A binder at this site must cover nonpolar side chains on two helices while also accommodating an adjoining loop, whose backbone polar groups need partners if they are taken out of water. The target is a MarR family winged helix-turn-helix transcriptional regulator from Pyxidicoccus, and the binder is a 73-residue helical miniprotein. All structures and binding outcomes here are predictions from modelled interfaces, not measurements.

Target sequence: MTRETPVGQPLPMKARRVATARSTGAVPAQPDLGEVLEFMRLLWAVAQGLSTASKGMEAVLGLTDLQRLVLQLVEQSPGITATRLASVLHVHPSTLTGVVKRLVKRGYLVRQDDPGDMRRALLFVTGPGSALVIPATGTVEAATQRLLLRMPAESLTEARELLTALSEELHRVEPPGGER

Starting binder: MSVQEKIERLRRELEEYAEGGSAEEVRELIREIKDALFSGDLSEEEIEELKEIFEAAKEVYHEARKAEEEEEQ

The site comprises the target's helical stretches Gly56 to Leu61 and Gly127 to Val133, its loop from Ile134 to Thr139, and Tyr108. The binder meets it with helix 2 (including positions 27 to 38) and helix 3 (including 47 to 65). Edits always refer to the binder, and the starting design serves as the initial running best.

Checked in silico, R27L+F54I+Y61F looks like a large downgrade. In the running best, binder Arg27 lies against target Ile134, Phe54 against target Leu61 and Leu132, and Tyr61 against target Ala131 and Ile134. The mutant has no reliable pose, so the loss cannot be traced to one edit.

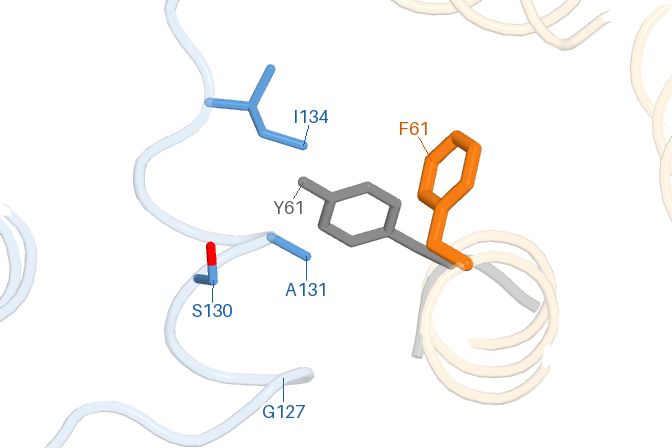
Y61F, laid onto the earlier pose, near target Ser130, Ala131 and Ile134; in close-ups the old side chain is gray, the new one orange and target residues blue. Dashes in these pictures mark polar contacts in a single prediction; the text goes by what most predictions agree on, which may be fewer bonds.

With F38L+F54I+H62L, predicted binding goes down sharply, and no dependable complex emerges. Binder Phe38 normally sits among target Met57, Val60, Leu61, Ala136, Gly138 and Thr139, while His62 rests on target Pro128. Trading both phenylalanines for smaller aliphatic residues may leave the nonpolar surface poorly covered.

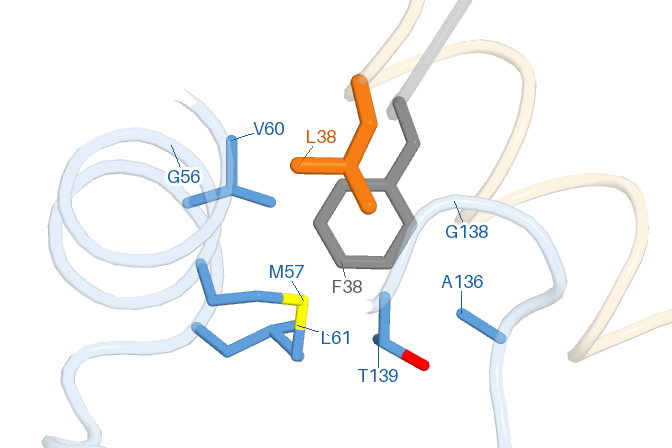
F38L with target Met57, Val60, Leu61 and Thr139.

In the R27F+F38K mutant, the modelled association is much weaker than in the running best. Its placement is uncertain, but lysine at binder position 38 would bring a charge against target Met57 and Val60, a plausible penalty.

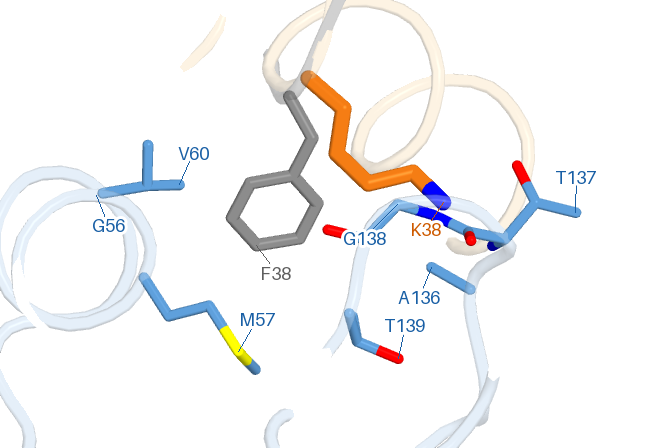
F38K, laid onto the earlier pose, near target Met57, Val60 and Thr139.

The R27K+K34L+K58S mutant is predicted to bind less tightly than the running best. Binder Lys27 still meets target Ile134. Leu34 keeps the contact with target Ala136 but cannot make Lys34's hydrogen bonds to the backbone of target Leu132 and Ile134. Ser58 only grazes the helix where Lys58 lay against target Ala131 and Leu132. Binder Arg65 gains a salt bridge to target Glu75, apparently too little compensation for these losses and for Lys51's lost bond to target Ala59.

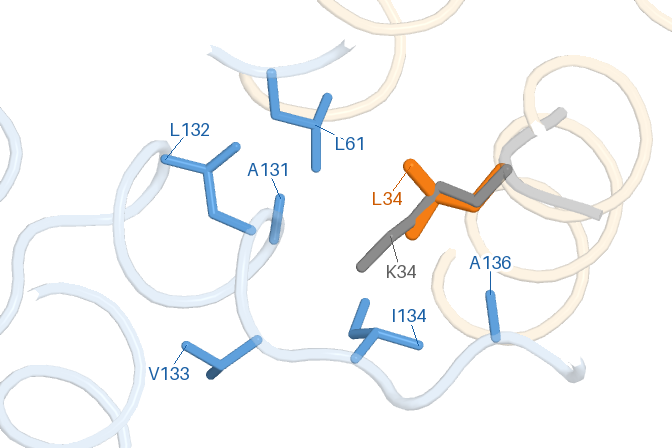
K34L with target Leu132, Ile134 and Ala136.

The computed outcome for K34W+F38Y+R65H, relative to the running best, is a heavy loss, with no trustworthy pose. Tryptophan puts bulk in place of the amine at binder position 34, tyrosine adds a hydroxyl in largely nonpolar surroundings, and histidine may not reach target Ser130, Arg65's hydrogen-bond partner. Any of these could contribute.

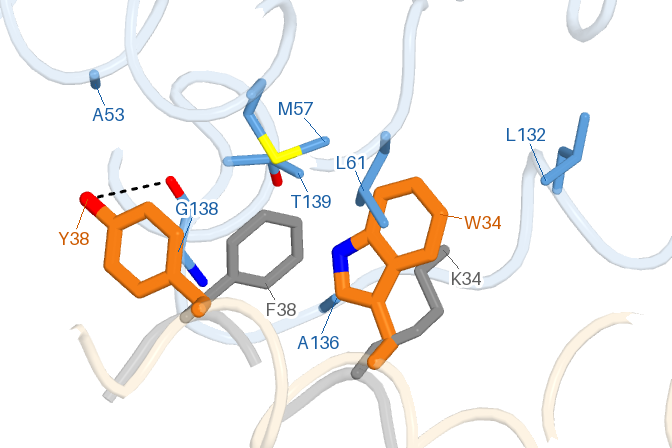
K34W and F38Y with target Met57, Leu61, Leu132 and Ala136.

Against the target, E32Q+E59Q is predicted to perform on par with the running best, which stays in place. Neither binder position holds a steady target contact before or after, consistent with these charges mattering little. Binder Phe38 loses touch with target Ala136 at no evident cost.

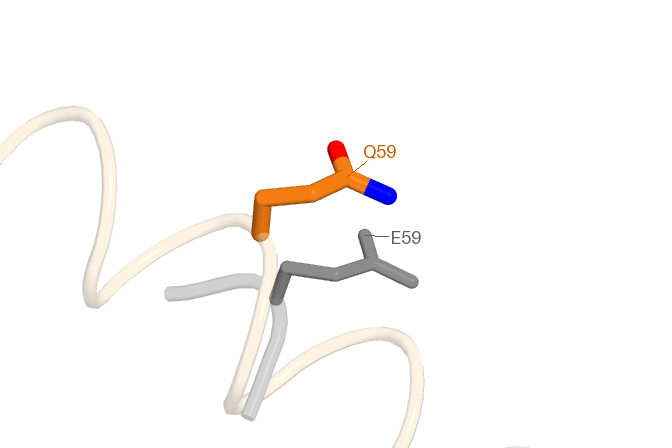
E59Q, with no target residue close enough to be drawn.

Checked computationally, I7V+D35E+H62G looks like an upgrade and becomes the running best. Binder Glu35 retains Asp35's hydrogen bonds to target Thr137 and its backbone, and the longer side chain also lies against target Ala136. Gly62 only brushes target Gly127 and Pro128, while Val7 in helix 1 has no steady contact. Binder Lys58 gains a hydrogen bond to target Tyr108, and Ile30 reaches target Ala131. The extra reach of glutamate and the room left by glycine may both help, but neither is tested alone.

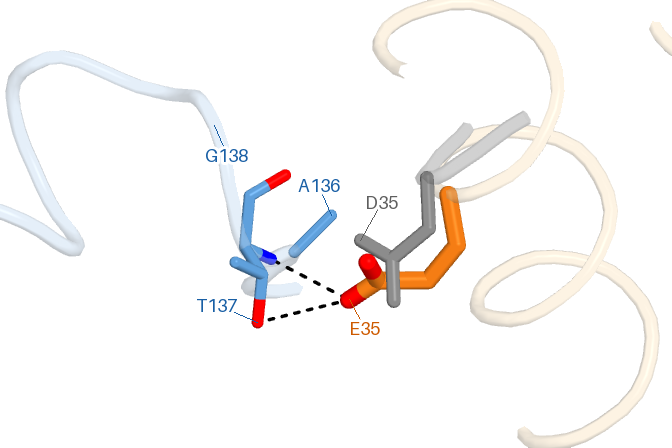
D35E with target Ala136, Thr137 and Gly138.

If I47F+E63A+E71A is added, predicted binding goes up, and these edits are carried forward too. Binder Ile47 had no steady contact, whereas Phe47 rests on target Val60, plausibly extending the nonpolar interface. Positions 63 and 71 stay clear of the target, although indirect effects are possible. Binder Lys34 gains a hydrogen bond to the backbone of target Ala131, while Ile30, Lys51 and Tyr61 each give up some packing.

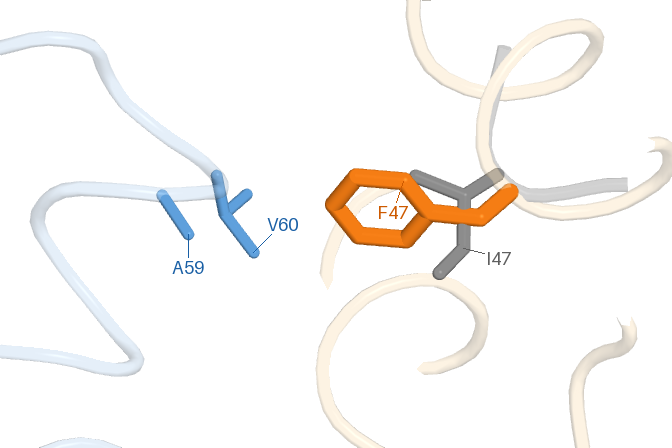
I47F with target Ala59 and Val60.

In the R27Y+F38M mutant, the computed association is far weaker than in the running best. Binder Tyr27 keeps the contact with target Ile134. Met38 reaches target Met57, Val60 and Thr139 but not Leu61, and binder Lys34 loses its hold on target Ala131 and Ala136. A flexible chain may fill this spot less well than a flat ring, though the edit at 27 could share the blame.

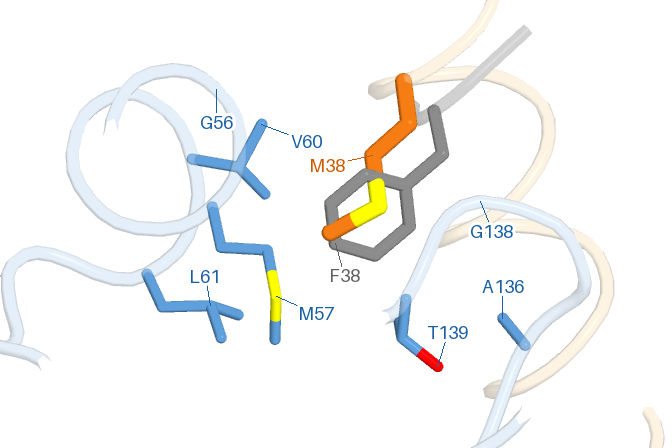
F38M with target Met57, Val60, Leu61 and Thr139.

The K34I+F54L+E59Q mutant is expected to bind far less tightly than the running best and has no well-defined pose. Binder Ile34 cannot donate side-chain hydrogen bonds, and Leu54 offers target Leu61 and Leu132 less surface than phenylalanine. E59Q, tolerated earlier, is the least likely cause.

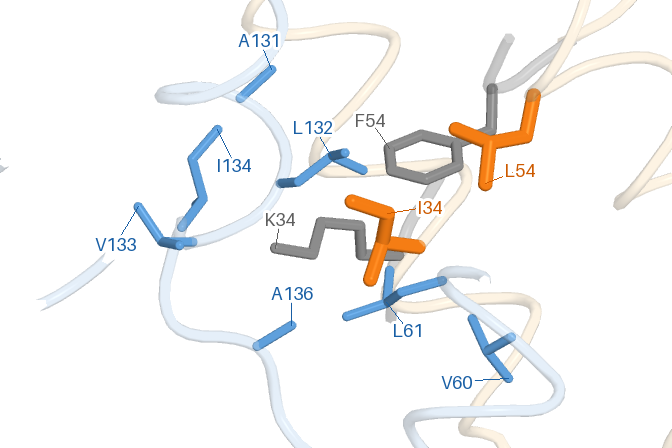
K34I and F54L with target Leu61, Leu132 and Ile134.

The predicted outcome for R31Y+K34H+E35L is a large loss against the running best. Binder Arg31 only skims target Ile134 and Pro135, but Lys34 and Glu35 both hydrogen-bond to the loop region. With no credible pose, one can only infer that histidine is too short and that leucine leaves target Thr137 without a partner.

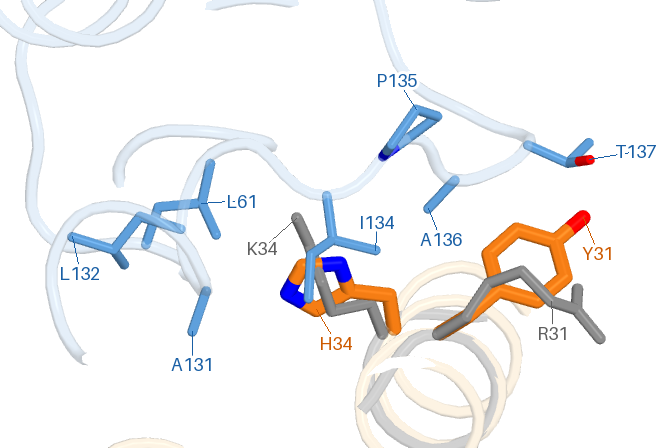
K34H and R31Y, laid onto the earlier pose, near target Leu132, Ile134 and Pro135.

In the model, R31H+K34R+K58L performs much worse than the running best and cannot be placed reliably. Arginine preserves the charge at binder position 34, but its broad guanidinium may not fit where lysine's compact amine does. Leu58 also cannot hydrogen-bond to target Tyr108, so arginine's own effect remains unresolved.

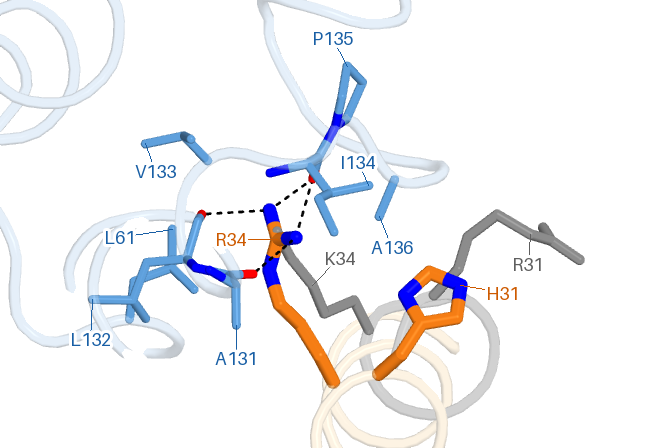
K34R and R31H with target Ala131, Leu132, Ile134 and Pro135.

Checked in silico, K34T+E35L+Y61M looks like a steep downgrade, without a dependable pose. Binder Thr34 is polar but probably too short to reach the target backbone. Leu35 lacks the carboxylate for target Thr137, and Met61 removes the ring that lies on target Ser130 and Ala131.

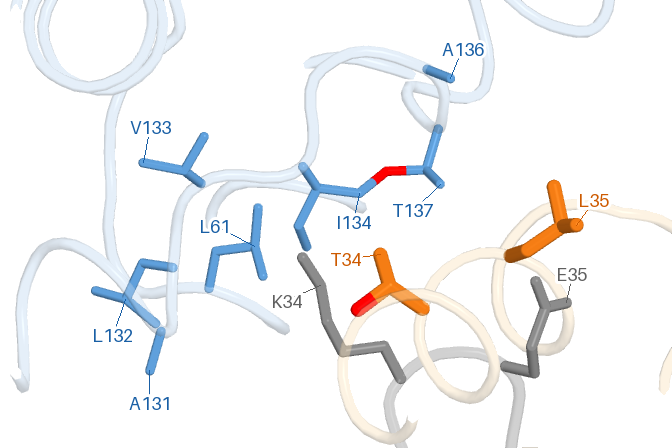
K34T and E35L with target Leu132, Ile134, Ala136 and Thr137.

With K34F+K58Y, predicted binding drops greatly, and the complex is poorly determined. Both binder lysines combine packing with hydrogen bonding, Lys58 lying along target Pro128, Ala131 and Leu132 toward Tyr108. Rigid rings probably cannot follow the same paths.

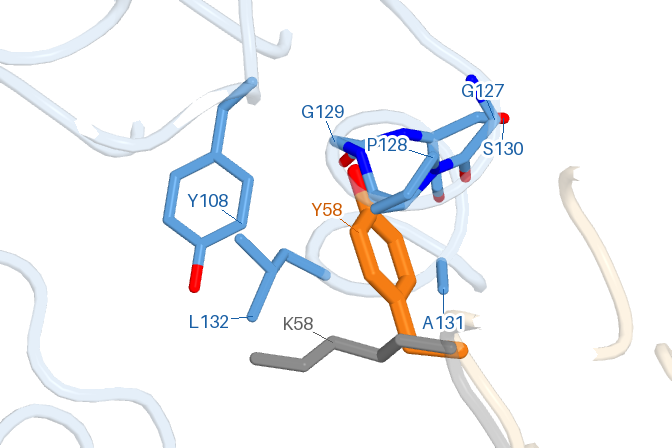
K58Y, laid onto the earlier pose, near target Tyr108, Pro128, Ala131 and Leu132.

In the R27Y+K58Y mutant, the modelled association is much weaker than in the running best, with no secure pose even though binder Lys34 is intact. Tyr27 could rest on target Ile134 in an earlier mutant, which casts some suspicion on Tyr58, but that mutant also fared badly.

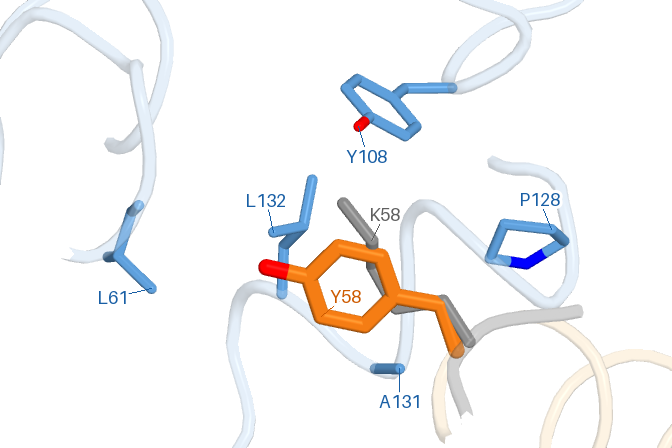
K58Y with target Tyr108, Pro128, Ala131 and Leu132.

The E59D+R65L mutant is predicted to bind more tightly than the running best and replaces it. Binder Asp59, like Glu59, just brushes target Pro128. Leu65 gives up Arg65's hydrogen bond to target Ser130 and only grazes target Gly127, while binder Phe47 gains contact with target Ala59. The contacts at the edited positions do not explain the gain.

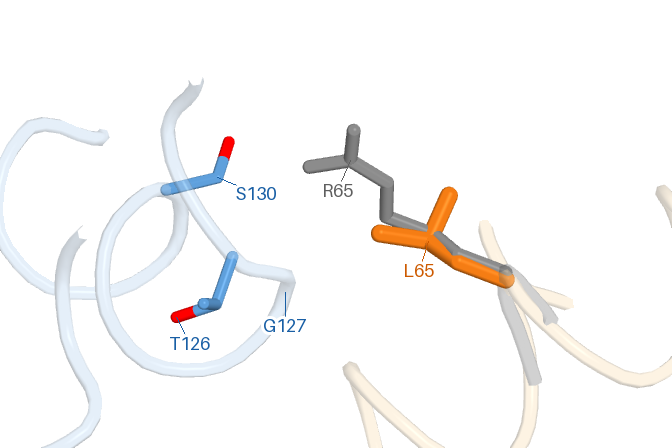
R65L with target Thr126, Gly127 and Ser130.

This last mutant is the best overall, carrying I7V+D35E+I47F+E59D+H62G+E63A+R65L+E71A. Its interface is modelled with confidence, and its predicted binding is far better than that of the starting design.

Final binder: MSVQEKVERLRRELEEYAEGGSAEEVRELIREIKEALFSGDLSEEEFEELKEIFEAAKDVYGAALKAEEEAEQ

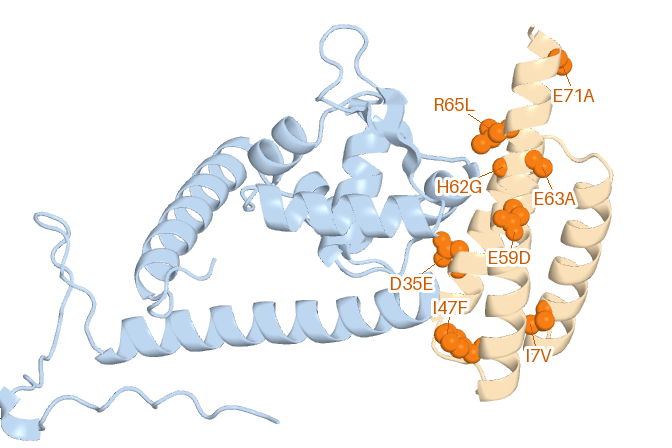
The final complex, with the target pale blue, the binder pale orange and side chains that differ from the start as orange spheres.

The predictions favor aromatic cover for the target's nonpolar patch: binder Phe38 over target Met57, Val60 and Leu61, Phe54 over target Leu61 and Leu132, and Phe47 over target Ala59 and Val60. They favor long polar side chains along the backbone and loop: binder Lys34 bonding to target Ala131, Leu132 and Ile134, Glu35 to target Thr137, and Lys51 to target Ala59. Binder Lys58 lies between target Tyr108, Pro128, Ala131 and Leu132, while Arg27, Ile30 and Tyr61 surround target Ile134 and Leu37 backs onto target Val60.

Binder positions 32, 59, 62 and 65 appear more tolerant. The changes to avoid are replacing Lys34, Phe38 or Lys58, shrinking Phe54, and making position 35 nonpolar. Every mutant with such an edit is predicted to bind worse, although each carries other edits too, so the individual costs remain inferences.